Binder replacements against an EthD family reductase from Polyangium

Target, the Polyangium EthD family reductase (possibly a single domain of it): MYRVTILYPHAEGKRFDLDYYVQKHVPMVRALLGPFGLRSAEVAEGLPRNGAPPPFVVIASMTFDSLEDFQRGMAQHGRQINEDLPSYTDMKPTFQVSRIL

Starting design, a 92-residue minibinder: SKKKVKKLEKIHKKKRKLLKEIVKKKGLSDEEIKKFLDILDDWFDFVIDWLKKNPDKYKLALDLAEVVITNTFLIFHLPEEADEVNEYVENN

In silico complex, binder last:
Amino acid sequence: MYRVTILYPHAEGKRFDLDYYVQKHVPMVRALLGPFGLRSAEVAEGLPRNGAPPPFVVIASMTFDSLEDFQRGMAQHGRQINEDLPSYTDMKPTFQVSRIL
Amino acid sequence: SKKKVKKLEKIHKKKRKLLKEIVKKKGLSDEEIKKFLDILDDWFDFVIDWLKKNPDKYKLALDLAEVVITNTFLIFHLPEEADEVNEYVENN
């Protein structure tokens, strides 16, 4: 199994609309990528430490049976998924693809 | 601004040539290269159209362009090549 992790780094003056992300964006991604072997999509909100903002305000993870499934799903629906980014954030996400051992 | 839209269009054309060379070196077939470029062009068109509607947000449009490029390479299992291409844009 493979994991695609999306990390939204904290940056001063940047916004993240968590309600939209959880209620609109992620459900859309689940619906679009579910037919392409998406096993799970999880969202974690970063917690402050000693009043300091977390390094990442949100960390999201998707799990797929294979990378080929992820690739096919993104080839077909990735435009719609990417087009939604400005609706919830002006942060630049970082991505990591990992094999689950 | 409208000048920034033209600058982003120039970045797209320049990136497209570089990305084509990179994926050819990785041994993608002609059909895979065509699909890679078609996806890149389609997603980059979104970024250009978005900037036309948000002309005061050029920096965010550059971030969206980088996300588009990175995701196109991730589709084809080329995460390291995405970093190389994005560094080239920052130098221009």

The site on the target combined a helical stretch from L67 to P86, a loop from T89 to P93, and the strand residues F95 and V97. In the starting design, binder helix 2 lay along the helical stretch, while helix 3 touched both that stretch and the loop and strand. All structures and binding outcomes described here were computed rather than measured. Each round made a replacement in the baseline, meaning the best binder up to that point.

1. L74Q put a polar amide in place of a helix 3 leucine that rested against target F95. Against the baseline, the variant was predicted to bind worse, and it was dropped. It could not be placed on the target with confidence, so its contacts were unknown. Glutamine probably made a poor partner for this hydrophobic patch.

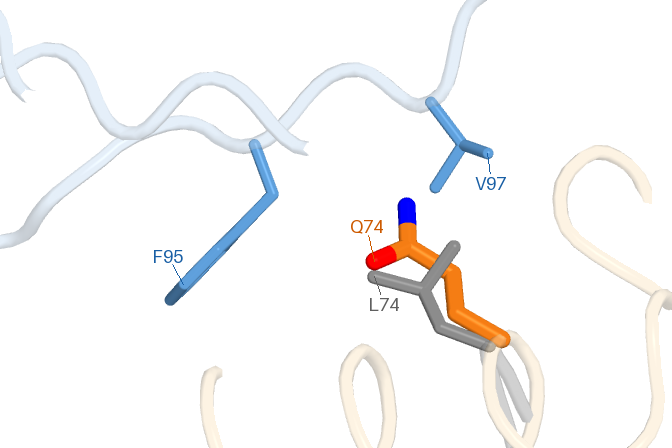
L74Q laid onto the earlier design's pose, with the old side chain in gray, the new one in orange, and target F95 and V97 in blue. The close-ups each come from a single predicted structure, whose polar contacts are dashed; the discussion ignores those that don't recur across predictions.

2. V67R exchanged a helix 3 valine, seated on target P93 and F95, for arginine. What this did to the binder was lower its predicted affinity, so valine stayed. Again no reliable pose emerged. A long, charged side chain was presumably hard to fit where a compact one had met two nonpolar rings.

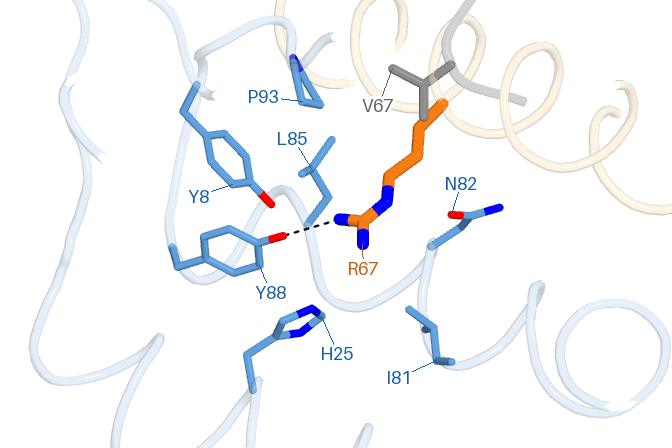
V67R, shown with target Y8, H25, I81, N82, L85, Y88 and P93.

3. H77D changed a loop histidine that touched target L67 and Q71 and hydrogen-bonded to the latter. The model suggested that it enhanced recognition of the target, and it entered the baseline. The aspartate only grazed those residues, but binder L74 gained a backbone hydrogen bond to target Q71, and binder I75 reached target A75. Removing the ring may have let the end of helix 3 settle more favorably.

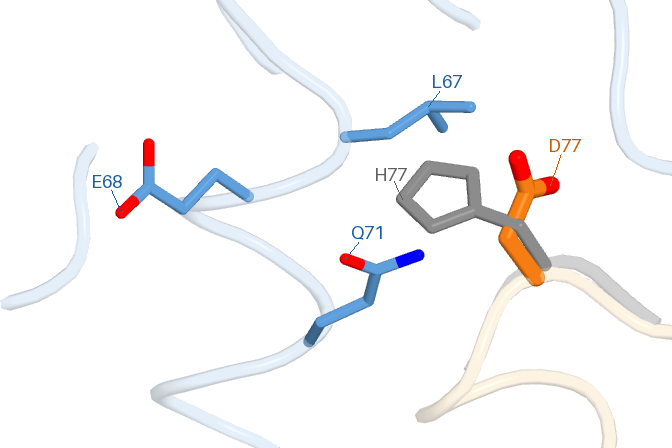
H77D, with target L67, E68 and Q71.

4. L60F enlarged a helix 3 leucine whose only partner was target D90. The bottom line was improved predicted binding, and the replacement was kept. Phenylalanine covered target L85 and P86 as well as D90. Binder F46 also picked up target N82 and P86, although binder L64 lost target L85. The broader ring likely made fuller use of the nonpolar surface where the target's helix ran into its loop.

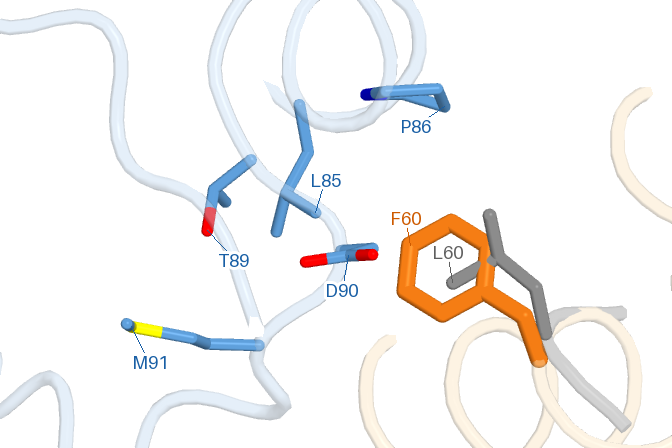
L60F, with target L85, P86, T89, D90 and M91.

5. F46W substituted tryptophan for a helix 2 phenylalanine lying across target N82, E83 and P86. The computed outcome was a more stable complex, which became the baseline. Tryptophan kept the same partners, and its larger ring plausibly buried more of their surface. The gain came despite the loss of hydrogen bonds from binder N71 to target N82 and, through the backbone, between binder D42 and target R79.

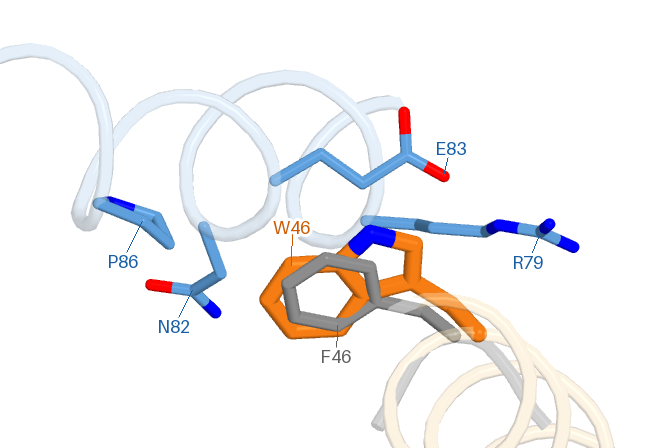
F46W, with target R79, N82, E83 and P86.

6. K15V replaced a helix 1 lysine that had no lasting contact with the target. Compared with the baseline, predicted binding was about equivalent, and lysine was retained. Valine did not engage the target either, which suggested that the charge at this position mattered little.

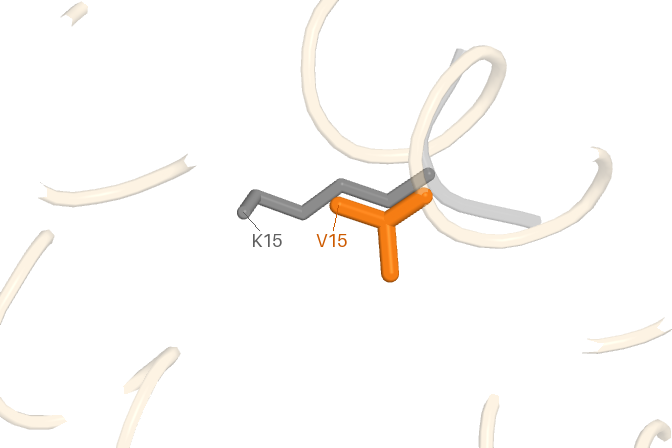
K15V, with no target residue near enough to draw.

7. L19A shortened a helix 1 leucine that also lay away from the interface. Its effect on the binder was to raise predicted affinity, and it was carried forward. Alanine remained clear of the target, yet binder L74 shifted from target F95 to F70 and V97. A change in how the binder's helices fitted together could have caused that shift, but the contacts did not establish a cause.

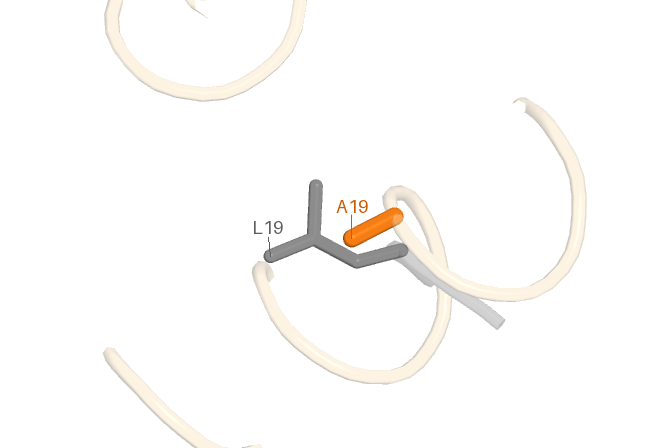
L19A, with no target residue within drawing range.

8. F60E placed glutamate where the binder's phenylalanine had covered target L85, P86 and D90. The model suggested that it severely hindered recognition, and the baseline stood. The ring's packing disappeared, the new carboxylate sat near the negative charge of target D90, and binder L74 lost target F70 and V97. Charge repulsion on top of lost hydrophobic contact probably accounted for the size of the drop.

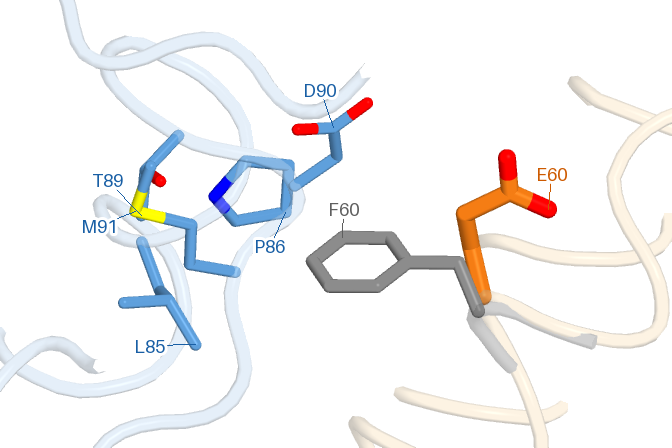
F60E, with target L85, P86, T89, D90 and M91.

9. D42W replaced a helix 2 aspartate that lay against target R79 and formed a salt bridge with it. The bottom line was poorer predicted binding, so aspartate stayed. Tryptophan still touched R79 and made a backbone hydrogen bond to it, but could not pair with its charge. Binder W43 gained target M74 and binder W46 gained target R79, while binder T70 lost target F95. The bulky ring may have disturbed how the binder sat on the site.

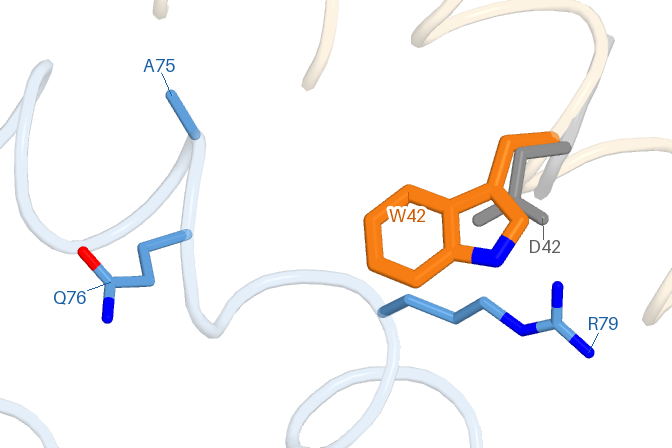
D42W, with target A75, Q76 and R79.

10. W43E exchanged a helix 2 tryptophan, then resting on target G78 and R79, for glutamate. The predicted outcome was a stabilized complex, and this variant became the baseline. Glutamate lay against target R79 and N82, hydrogen-bonding to N82 and to the backbone of R79. Binder W46 also reached R79, while binder T70 lost target F95. This polar part of the target apparently suited a slimmer hydrogen-bonding partner, and the nearby arginine may have favored a negative charge.

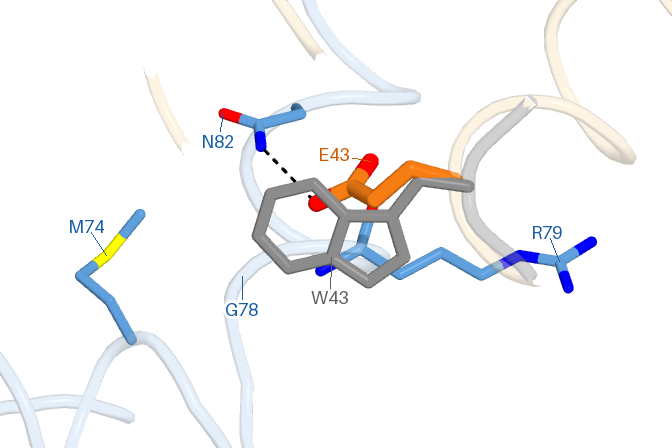
W43E, with target M74, G78, R79 and N82.

11. L74V trimmed the binder leucine that now touched target F70 and V97 and made a backbone hydrogen bond to target Q71. Set against the baseline, it was computed to bind worse and was not kept. Valine preserved the hydrogen bond but met target F95 in place of F70 and V97. Together with L74Q, this suggested that the position needed leucine's reach as well as its hydrophobicity.

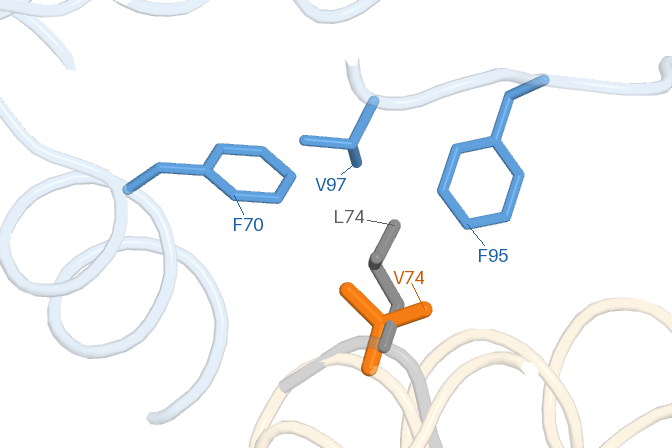
L74V, with target F70, F95 and V97.

12. D77V put valine in place of the loop aspartate that only brushed target L67 and Q71. What it did to the binder was reduce modelled affinity, and aspartate remained. Valine made equally faint contact, while binder L74 slipped from target F70 and V97 back to F95. Since aspartate had outperformed both histidine and valine with hardly any contact, it perhaps acted through the shape or solvation of the loop.

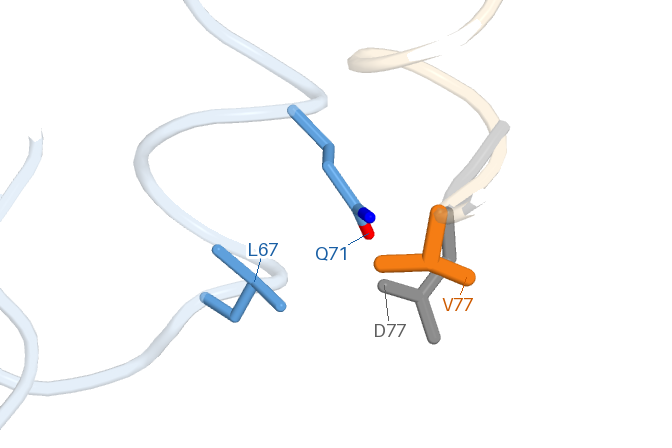
D77V, with target L67 and Q71.

13. W46F restored phenylalanine where the binder's tryptophan now spanned target R79, N82, E83 and P86. The model suggested that it hindered recognition, so tryptophan was retained. The smaller ring no longer reached R79, and binder E43 lost its packing against target N82, although binder N71 regained its hydrogen bond there. As in round 5, the larger aromatic surface seemed to be worth more than that bond.

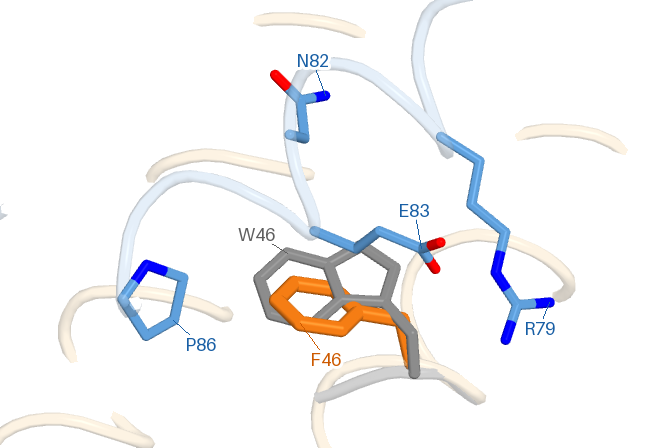
W46F, with target R79, N82, E83 and P86.

14. W46N swapped the same tryptophan, with its contacts from target R79 to P86, for a small amide. The bottom line was much poorer predicted binding, and the variant was discarded. Asparagine touched target R79 and hydrogen-bonded to E83 but gave up N82 and P86. Binder D42 lost its backbone bond to target R79, and at target N82 binder E43 lost packing while binder N71 recovered its bond. The order of tryptophan, phenylalanine, then asparagine pointed to ring area as the key property.

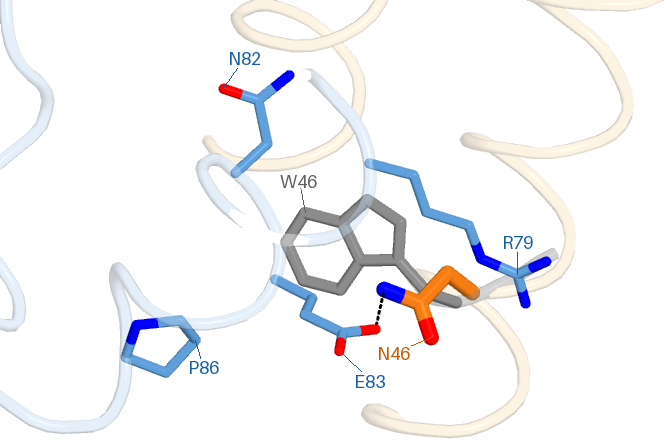
W46N, with target R79, N82, E83 and P86.

15. E43H replaced the binder glutamate that hydrogen-bonded to target N82 and the R79 backbone. The computed outcome was a destabilized complex, leaving the baseline as it was. Histidine rested on target G78 and R79, as tryptophan had, and made neither bond. Binder W46 lost target R79, binder L74 returned to target F95, and binder N71 bonded to target N82 again. Both rings tried here seemed unable to supply glutamate's polar interactions.

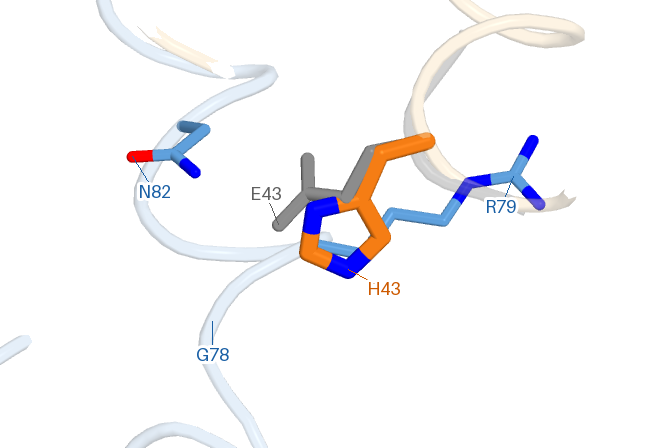
E43H, with target G78, R79 and N82.

16. I75F introduced a ring at a helix 3 isoleucine nestled against target M74 and A75. Relative to the baseline, predicted binding was far worse, and isoleucine stayed. Phenylalanine kept M74 but lost A75. It made a backbone hydrogen bond to target Q71 while binder L74 lost its own, and the bond from binder N71 to target N82 reappeared. The ring was probably too bulky for this spot, though the contacts did not fully explain so large a loss.

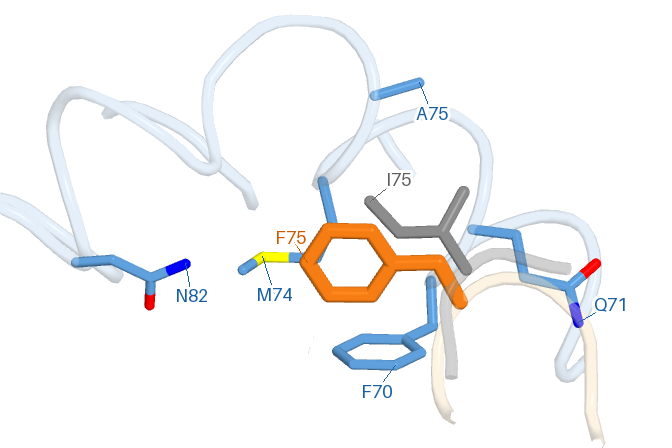
I75F, with target F70, Q71, M74, A75 and N82.

17. D42A removed the binder carboxylate that lay against target R79 and formed a salt bridge with it. The effect was to keep predicted affinity about unchanged, so the baseline kept its aspartate. Alanine retained only the backbone hydrogen bond to R79. The salt bridge therefore looked dispensable, and the penalty for D42W more likely came from bulk than from lost charge.

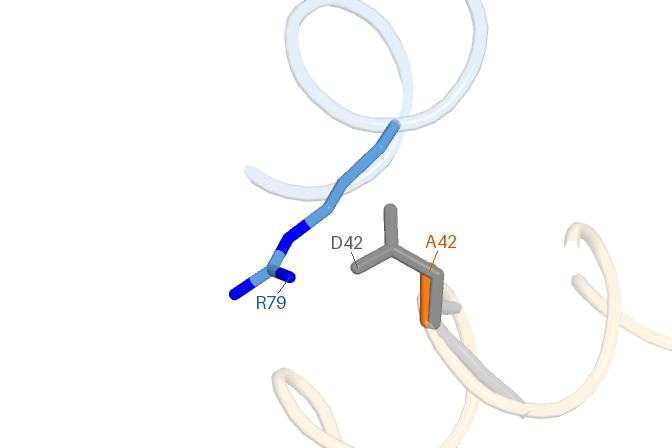
D42A, with target R79.

The best design was the baseline set in round 10, which carried L19A, W43E, F46W, L60F and H77D. It was predicted to bind far better than the starting design, and its interface was modelled with confidence.

Final design: SKKKVKKLEKIHKKKRKLAKEIVKKKGLSDEEIKKFLDILDDEFDWVIDWLKKNPDKYKFALDLAEVVITNTFLIFDLPEEADEVNEYVENN

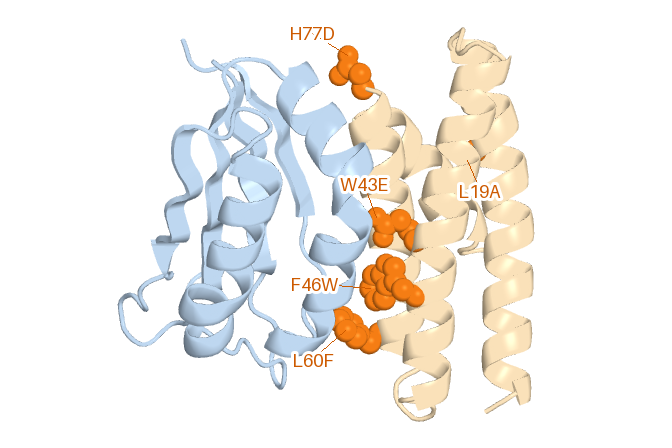
The whole final complex, with the target in pale blue, the binder in pale orange, and the side chains that differ from the start as orange spheres.

For this target, the predictions favored large aromatic side chains around target P86: tryptophan at binder position 46, also spanning target R79, N82 and E83, and phenylalanine at binder position 60, also covering target L85 and D90. At binder position 43 they favored glutamate, hydrogen-bonded to target N82 and the R79 backbone. Further along helix 3 they favored aliphatic side chains of matching size, with binder V67 on target P93 and F95, binder L74 on target F70 and V97, and binder I75 on target M74 and A75. Aspartate at binder position 77 and alanine at 19 were also preferred, apparently for indirect reasons.

The predictions argued against an acid at binder position 60 beside target D90, arginine at 67, a polar or shorter side chain at 74, a smaller one at 46, rings at 43 or 75, and tryptophan at 42. Neither the salt bridge to target R79 nor the hydrogen bond from binder N71 to target N82 appeared necessary for predicted binding, and that hydrogen bond never made up for lost packing.